A glutamate set among arginines marks this site on NADH dehydrogenase [ubiquinone] 1 alpha subcomplex subunit 2 from Protostomia. It projects from a surface of β-strands, with a helix alongside, and the binder facing it is an antibody Fv. All structures and binding changes described here are computed from predicted interfaces rather than measured.

Target sequence: MSVRLAGTALREIRIHVCQKSPASAGVRAFIENDYVGIKKANPQFPILIREASGIVPRVFARYEHGVERVATLEDLSRENVKSTITQLASQK

Starting Fv: VH: EVQLVQSGAEVKKPGASVKVSCKASGYTFTDYNIHWVRQAPGQGLEWIGYIDPEDDRKTYARKFQGRVTMTADTSTSTVYMELSSLRSEDTAVYYCARTDDFGVRTLGYWGQGTLVTVSS VL: DVQVTQSPSSLSASVGDRVTITCRSSQSDSFLNYDSFYSWYLHKPGKAPQLLIYEASKRESGVPDRFSGSGSGTDFTLTISSLQPEDFATYYCQQGQILPATFGQGTKVEIK

Modelled complex:
């Protein structure tokens, strides 16, 4: 089921991921299995993926008025990665 | 070794602008954000904003929105902070700082500071 | 914006004392993450601030092990287990969980 991002205070999502580390396994699974569906449901919403060796997996959310939040994705399951992004979309 | 070297002290009149430079060395310039923090006499540290040199992404504290502009020049590995419409309360030491190796929004490396004095 | 309040504003201590400084924020962002993006800095007049602790409890490389951090949610603590002469300075906590980032007002540690 797709995450709703449009029509919220959220303006951009950036996700950090390592190509190989165990800590990013859930984020990689999320990108492989959920990202395309979310992008199709939110075609105008910027979602930026940054891959770097050894990077700690995190999600950064930019909102209206220069508010930015960060959450760890380290060692999260695919489902908990999606849940974290859904919770960020409900914030202001 | 990581180094941030800032431009020299400035004296300005109210209403003017100041542009402080921060030249980075010892690391890949585009891999880390640069933040700006100031300290007015007798006051604590105050966060101004950050710039990501990779994509020119930036965020400013609400107090400075509309008066501050941050830019990055990747060819010289230099970040600039320009503050306009200066007031006497903008008198402060201005620091640039790079984020820590493993953290975000945590300031591990600092420039030497630039004193900006605003006086009539 | 997230407000950050340090306690105490100043303290006097002797070399060898255990010193505790607290930092309280006006809000928490703890829903599904285990990190706290709070940090502690040491600042001496005429010098740039120095990072001591990041992510609430992680000691920066080169920082002596007498410095430790703890806390979560809205309450954070910096502890200096045995104060040294070079530790007389002003200490700042910083929240980076929600931008705009904010610093506490500072805690000045003075020699008794």
């Amino acid at each position: 089921m797709s995450v709703r991002l449009a029509g919220t205070a959220l303006r951009e999502i950036r996700i950090h991921v390592c190509q190989k580390s165990p800590a990013s396994a859930g984020v990689r699974a999320f990108i492989e299995n959920d990202y395309v569906g979310i992008k199709k449901a939110n075609p105008q919403f910027p979602i930026l993926i940054r891959e770097a060796s050894g990077i700690v997996p995190r999600v950064f959310a930019r909102y209206e008025h220069g508010v930015e939040r960060v959450a760890t994705l380290e060692d999260l399951s695919r489902e908990n990665v999606k849940s974290t992004i859904t919770q960020l979309a409900s914030q202001k | 070794e990581v180094q941030l070297v800032q431009s020299g002290a400035e004296v300005k009149k109210p209403g003017a602008s100041v542009k402080v430079s921060c030249k980075a060395s010892g690391y890949t310039f585009t891999d880390y954000n640069i933040h700006w923090v100031r300290q007015a006499p007798g006051q604590g540290l105050e966060w101004i904003g950050y710039i990501d040199p990779e994509d020119d992404r930036k965020t400013y504290a609400r107090k400075f929105q509309g008066r501050v502009t941050m830019t990055a020049d990747t060819s010289t590995s230099t970040v600039y902070m320009e503050l306009s419409s200066l007031r006497s309360e903008d008198t402060a030491v201005y620091y640039c700082a790079r984020t820590d190796d493993f953290g975000v929004r945590t300031l591990g490396y600092w420039g030497q500071g630039t004193l900006v004095t605003v006086s009539s | 914006d997230v407000q950050v309040t340090q306690s105490p504003s100043s303290l006097s201590a002797s070399v060898g004392d255990r010193v505790t400084i607290t930092c309280r924020s006006s809000q928490s962002d703890s829903f599904l993450n285990y990190d706290s993006f709070y940090s502690w800095y040491l600042h001496k007049p005429g010098k740039a601030p120095q990072l001591l602790i990041y992510e609430a409890s992680k000691r920066e490389s080169g920082v002596p092990d007498r410095f430790s951090g703890s806390g979560s949610g809205t309450d954070f603590t910096l502890t200096i287990s045995s104060l040294q002469p070079e530790d007389f300075a002003t200490y700042y906590c910083q929240q980076g969980q929600i931008l705009p980032a904010t610093f506490g007002q500072g805690t000045k540690v003075e020699i008794k």

Numbering runs sequentially along each chain, without an antibody scheme. At the outset that glutamate, target Glu68, is held by VH Tyr50, Thr59 and Arg105 and by VL Leu99, while acidic binder residues pair with target Arg14, Arg50, Arg58 and Arg69. Each variant is made from and compared with the best design so far, called the parent.

The first mutation is VL p.Phe31Leu in CDR-L1, where the phenylalanine lies against Gln87 and Leu88 of the target helix. The bottom line is far poorer predicted binding. The variant cannot be placed reliably on the target. Leucine is also hydrophobic, so the helix may need the broad, flat face of a ring.

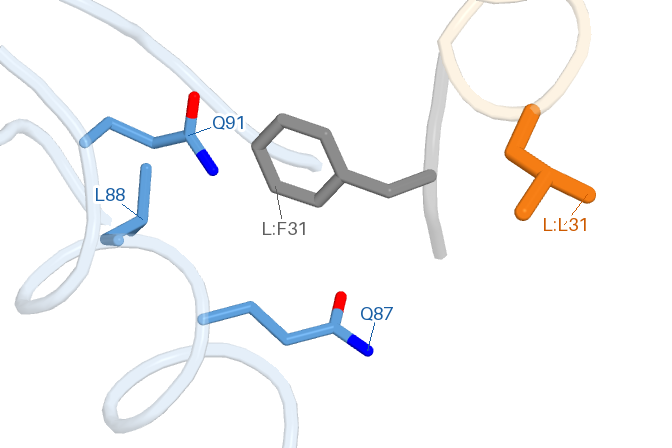
VL p.Phe31Leu overlaid on the parent's pose, with the old side chain gray, the new one orange and target Gln87, Leu88 and Gln91 blue. The close-ups each come from a single predicted structure, whose polar contacts are dashed; some don't hold up in repeat predictions, and the text doesn't count them.

VL p.Leu99Arg changes a CDR-L3 leucine that rests on target Glu68 and shares a backbone-to-backbone hydrogen bond with it. With this mutation, the Fv is predicted to grip the target less well. Arginine keeps both contacts and adds a salt bridge, but CDR-H3 contacts shift, with VH Val104 leaving target Phe60. The new ion pair apparently does not repay the cost of fitting a long, charged side chain.

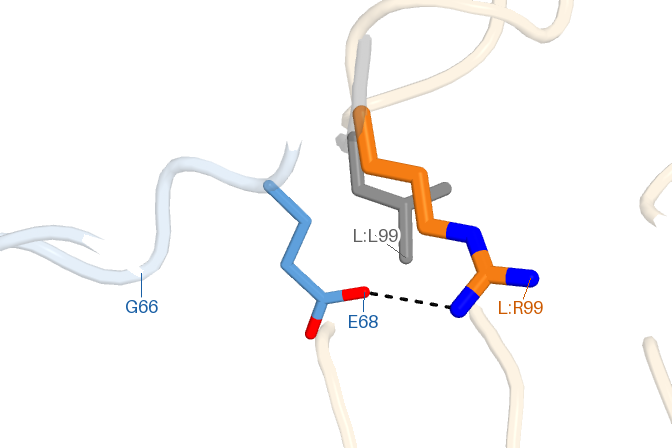
VL p.Leu99Arg beside target Gly66 and Glu68.

Also in CDR-L3, VL p.Gln97Phe replaces a glutamine that hydrogen-bonds to the backbone of target Val70. Evaluated computationally, the mutation hurts binding severely. No dependable binding geometry emerges. The phenyl ring cannot make that hydrogen bond, and its bulk may add to the problem.

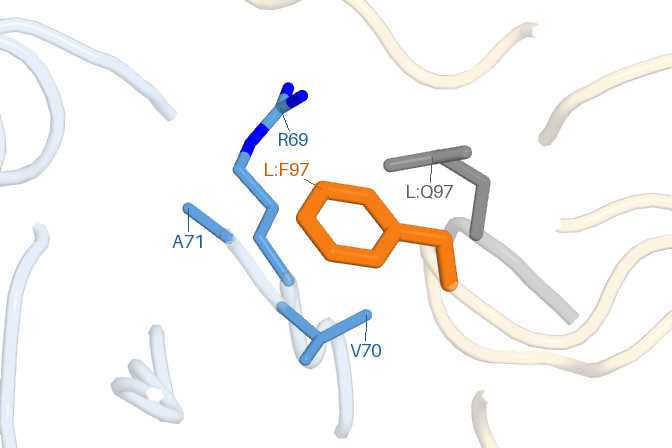
VL p.Gln97Phe overlaid on the parent's pose, near target Arg69, Val70 and Ala71.

VH p.Arg57Asp reverses a charge in CDR-H2. The arginine forms a salt bridge with target Glu12, but it also sits near positively charged target Arg14 and Arg62, touching the latter. The net result is poorer predicted binding. The Fv settles in a different pose, with the aspartate paired to target Lys82. The link to target Glu12 probably matters more than relief from the neighboring like charges.

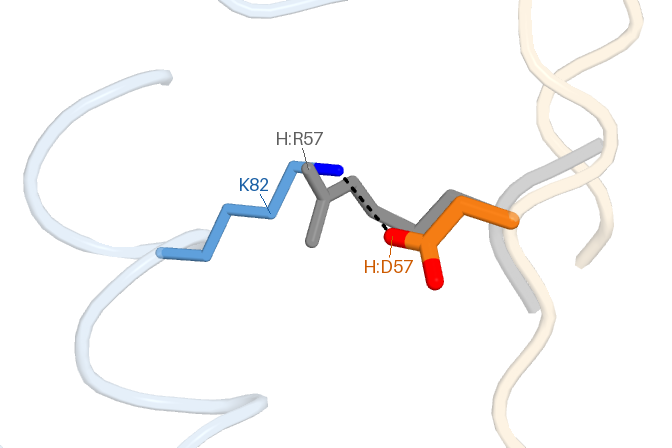
VH p.Arg57Asp with target Lys82, the parent overlaid on the variant's pose.

VL p.Gln97Leu exchanges the glutamine bonded to the target Val70 backbone for a nonpolar residue of similar size. With leucine, the modelled grip is far worse. The complex has no trustworthy pose. Since leucine and phenylalanine fare alike, the missing amide is a likelier cause than bulk alone.

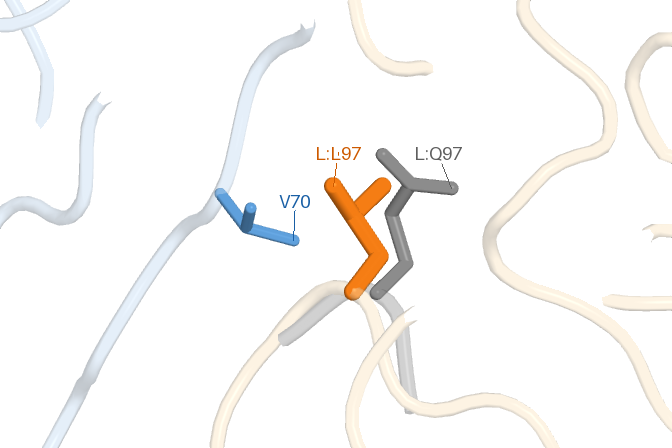
VL p.Gln97Leu overlaid on the parent's pose, near target Val70.

VL p.Ile98Val trims a CDR-L3 side chain that leans on target Arg69. In the calculation, this neither helps nor hurts binding. Valine still reaches the arginine, although VL Leu32 loses touch with target Gln87. A smaller β-branched residue seems sufficient, but the mutation is not carried forward.

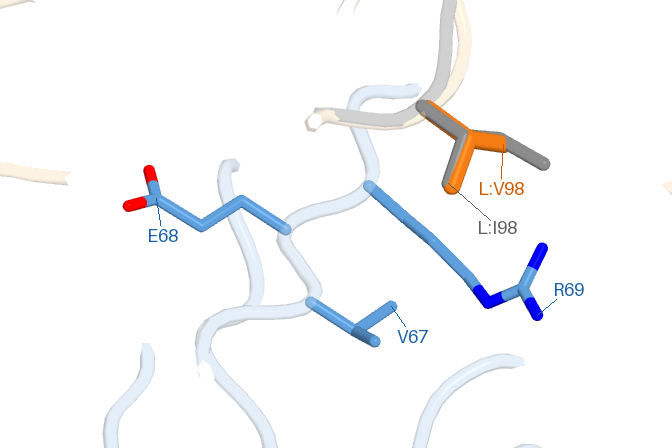
VL p.Ile98Val beside target Val67, Glu68 and Arg69.

VL p.Ile98Phe instead enlarges the side chain lying against target Arg69. The predicted outcome is much poorer binding. No convincing pose is found. Given that valine is tolerated, the space beside this target strand may be too confined for a ring.

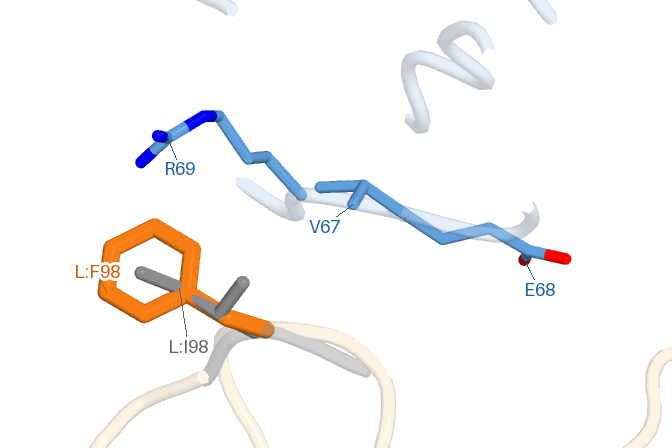
VL p.Ile98Phe overlaid on the parent's pose, near target Val67, Glu68 and Arg69.

VL p.Phe31Asn puts a small amide in place of the ring that covers target Gln87 and Leu88. With asparagine, the Fv is expected to hold the target far more weakly. Its placement becomes uncertain. Neither a polar nor an aliphatic substitute serves here, which suggests that aromatic size and shape matter.

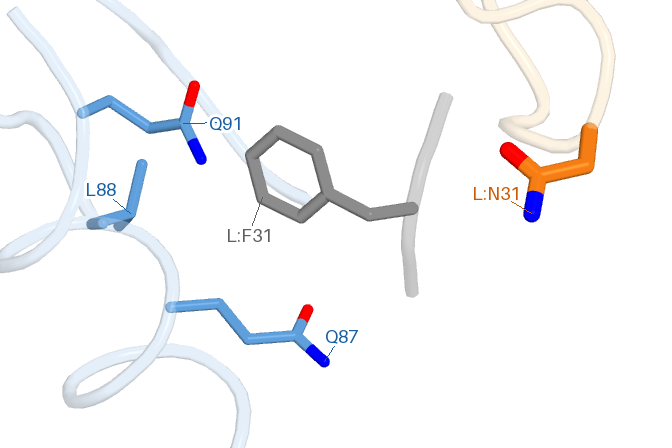
VL p.Phe31Asn overlaid on the parent's pose, near target Gln87, Leu88 and Gln91.

VL p.Leu99Lys brings a different cation to the position where leucine meets target Glu68. On evaluation, it hurts predicted binding. Lysine preserves the backbone bond and packing but forms no salt bridge, and VH Arg105 loses part of its contact with the same glutamate. As with arginine, a long cation appears to disturb its neighbors.

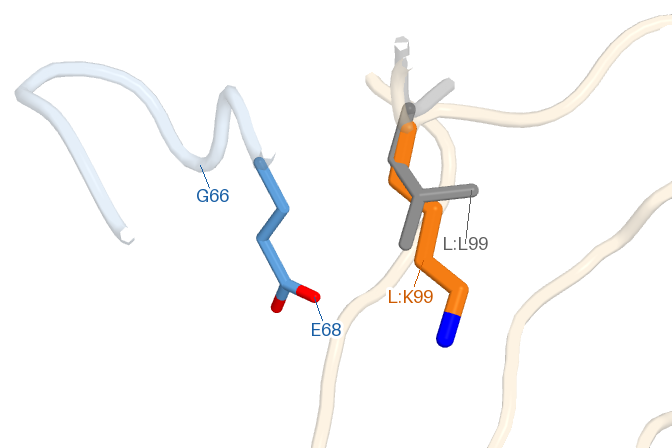
VL p.Leu99Lys beside target Gly66 and Glu68.

VH p.Gly103Ser adds a side chain to a CDR-H3 glycine that only grazes target Arg58. The bottom line is improved binding in the model. Serine makes equally little contact. Elsewhere, VL Asp35 gains a hydrogen bond to target Thr72, while VH Arg105 lets go of target Glu68. These contacts do not clearly explain the gain, though serine may restrain a flexible loop. This variant becomes the parent.

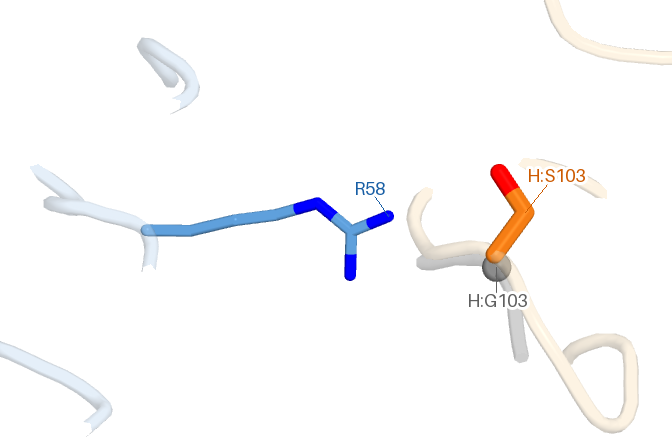
VH p.Gly103Ser beside target Arg58.

VH p.Phe102Glu alters the adjacent residue, which in this parent merely brushes target Arg58. With glutamate, the predicted grip is about the same. The new side chain stays just as peripheral and forms no salt bridge, so it probably gains little from the nearby positive charge. The parent keeps phenylalanine.

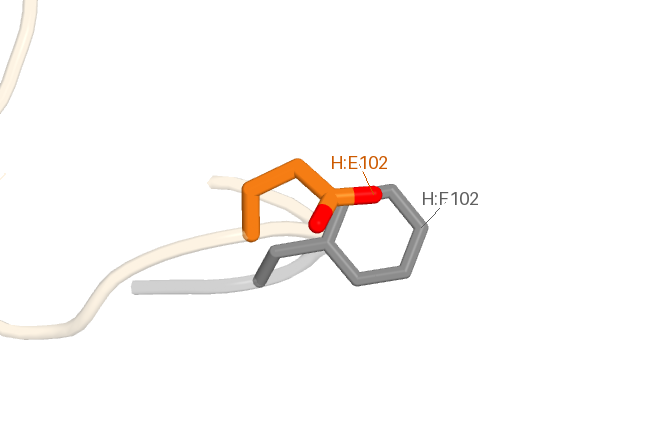
VH p.Phe102Glu, with no target residue near enough to show.

VL p.Gly96Lys places a long side chain on a CDR-L3 glycine at the fringe of target Val70. When modelled, it hurts binding greatly. Lysine adds no real contact, and the interface loses the salt bridge from VH Asp55 to target Arg14, the packing of VH Arg57 against target Arg62 and the hydrogen bond to target Thr72. Making room for lysine may displace several loops.

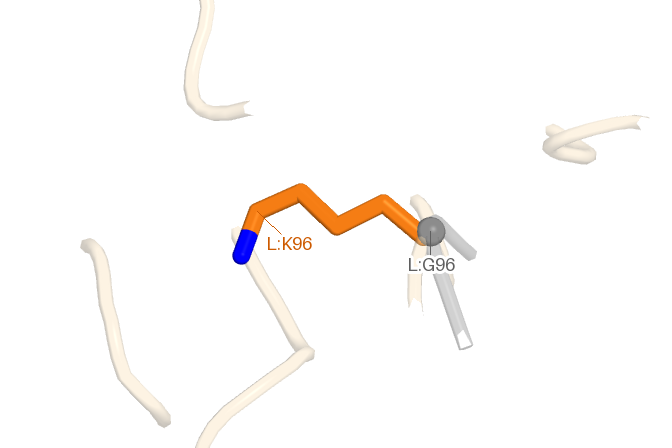
VL p.Gly96Lys, with no target residue within drawing range.

VH p.Arg105His changes the CDR-H3 arginine, which now rests against target Val70. The result is far poorer computed binding. Histidine retains that contact, but VH Arg57 slips off target Arg62 and VL Asp35 loses its hydrogen bond to target Thr72. Arginine's reach or charge may help organize the wider interface.

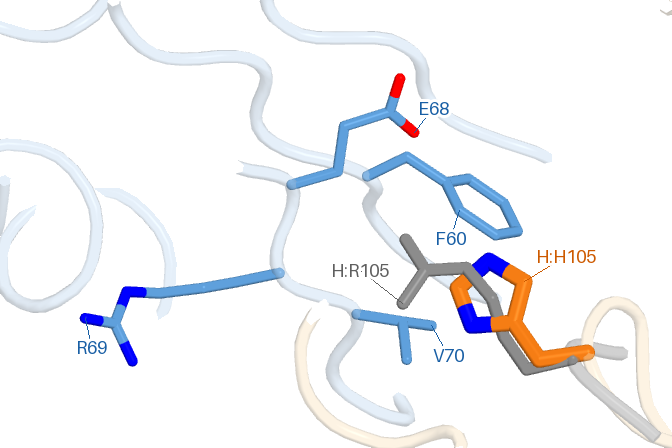
VH p.Arg105His among target Phe60, Glu68, Arg69 and Val70.

VL p.Ile98Val recurs in the serine-bearing parent, where isoleucine still contacts target Arg69. With valine, the Fv is again predicted to grip about equally well. The contact persists, supporting the view that the extra methyl group contributes little. Isoleucine stays.

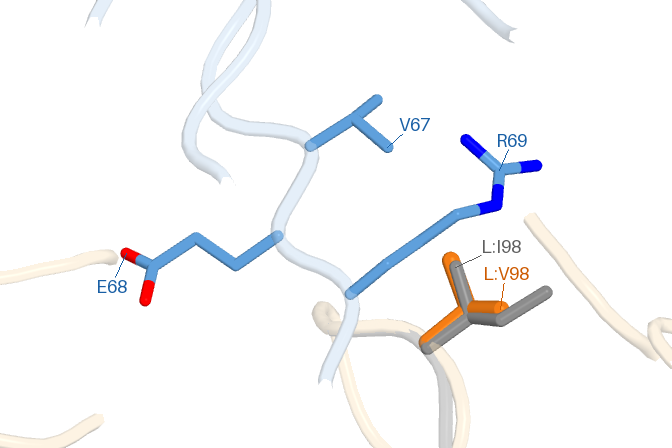
VL p.Ile98Val with target Val67, Glu68 and Arg69.

VL p.Leu32Ser shortens a CDR-L1 leucine that in this parent lies against target Asn80. Assessed in the model, it hurts binding. Serine finds no stable partner, and the backbone hydrogen bond between VH Lys58 and target Arg62 disappears. Leucine's nonpolar bulk probably helps seat the loop.

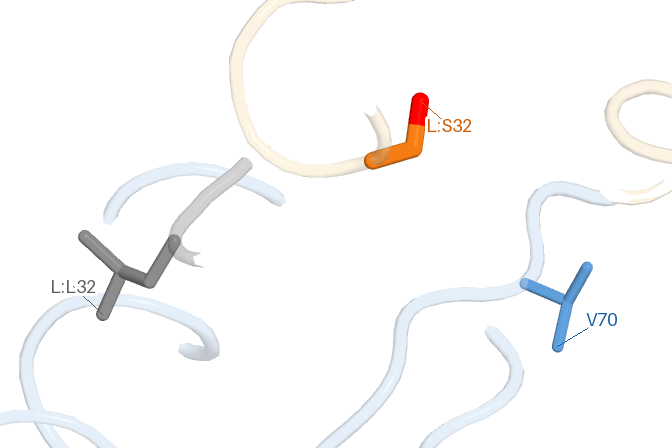
VL p.Leu32Ser with target Val70, the parent overlaid on the variant's pose.

VH p.Arg105Lys conserves the charge of the arginine lying on target Val70. The upshot is much poorer predicted binding. The Fv has no well-defined position on the target. Taken with histidine, this suggests that charge alone is insufficient and that the flat guanidinium group on its long stem matters.

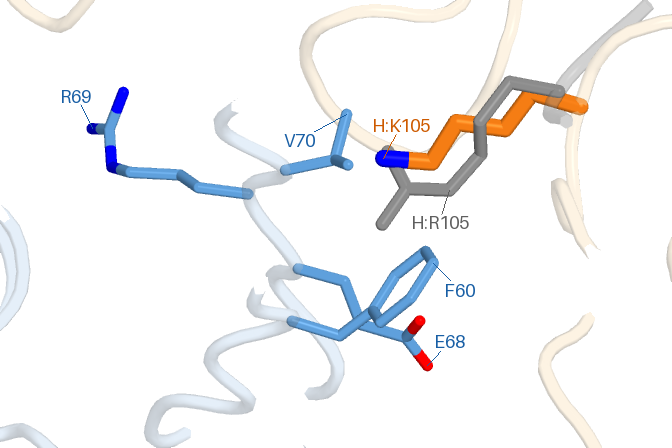
VH p.Arg105Lys among target Phe60, Glu68, Arg69 and Val70.

VH p.Val104Asn puts a polar residue in place of the CDR-H3 valine that touches target Arg58 and Phe60. With asparagine, the Fv is predicted to grip better. The new residue has no lasting target contact, but VH Phe102 now settles against target Ile55 and VH Ser103 against target Arg58. The benefit seems indirect, perhaps arising from a loop shape that asparagine adopts more easily than valine. This variant becomes the parent.

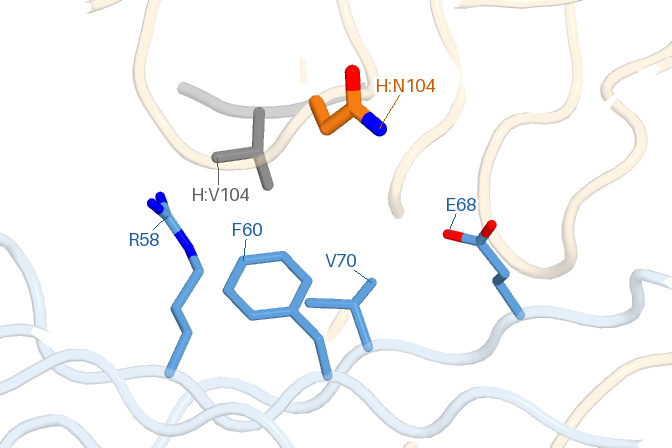
VH p.Val104Asn near target Arg58, Phe60, Glu68 and Val70.

VH p.Phe102Pro removes the ring now resting on target Ile55. The bottom line is poorer modelled binding. Proline only skims target His16 and Ile55, and VH Asp52 loses its salt bridge to target Arg14. Glutamate is tolerated here in the earlier parent, so the cost may reflect either the ring's newly acquired contact or proline's constraint on the backbone.

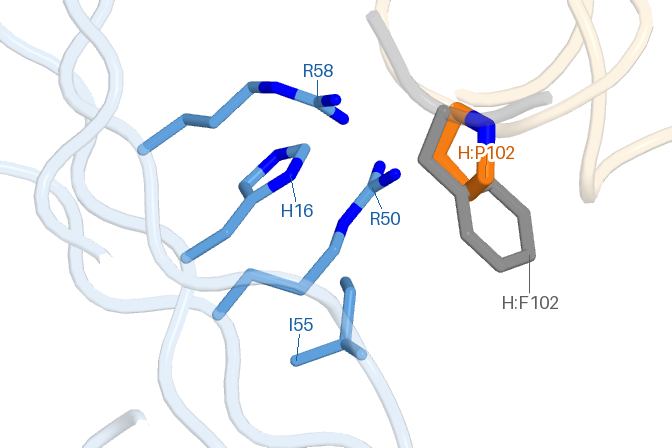
VH p.Phe102Pro near target His16, Arg50, Ile55 and Arg58.

The best design of the series carries VH p.Gly103Ser and VH p.Val104Asn. It is predicted to bind far better than the starting Fv, and its interface is modelled with confidence.

Final Fv: VH: EVQLVQSGAEVKKPGASVKVSCKASGYTFTDYNIHWVRQAPGQGLEWIGYIDPEDDRKTYARKFQGRVTMTADTSTSTVYMELSSLRSEDTAVYYCARTDDFSNRTLGYWGQGTLVTVSS VL: DVQVTQSPSSLSASVGDRVTITCRSSQSDSFLNYDSFYSWYLHKPGKAPQLLIYEASKRESGVPDRFSGSGSGTDFTLTISSLQPEDFATYYCQQGQILPATFGQGTKVEIK

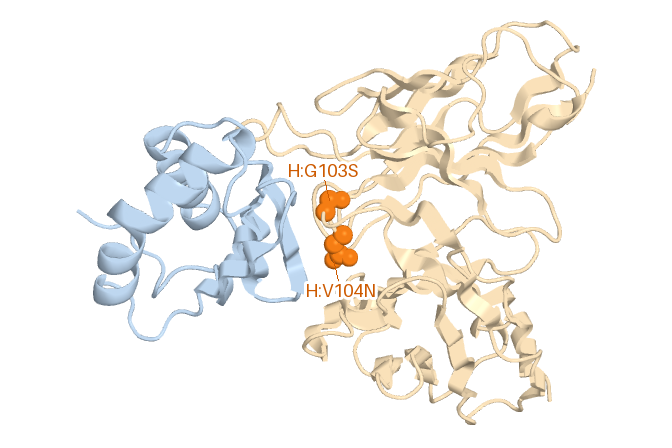
The whole final complex, with the target pale blue, the binder pale orange and the side chains from VH p.Gly103Ser and p.Val104Asn as orange spheres.

The predictions favor a binder that meets the target's charged strands with well-placed polar groups. VH Asp52 and Asp55 pair with target Arg14, VH Arg57 with target Glu12, VL Asp29 with target Arg69, and VL Glu55 with target Arg58. Target Glu68 takes hydrogen bonds from uncharged partners: VH Tyr50, VH Thr59 and the backbone of VL Leu99.

Around this network, the model prefers an aromatic ring at VL 31 against the helix, leucine at VL 32, a compact branched residue at VL 98 and arginine at VH 105 over target Val70. Glutamine is favored at VL 97, although its starting hydrogen bond is absent from the final interface. Serine and asparagine at VH 103 and 104 appear to help CDR-H3 lie against target Ile55 and Arg58. The changes predicted to weaken binding, and so best avoided, include long cations at VL 96 or 99, hydrophobic residues at VL 97, a ring at VL 98, charge reversal at VH 57, proline at VH 102, and even conservative replacements of VL Phe31 or VH Arg105.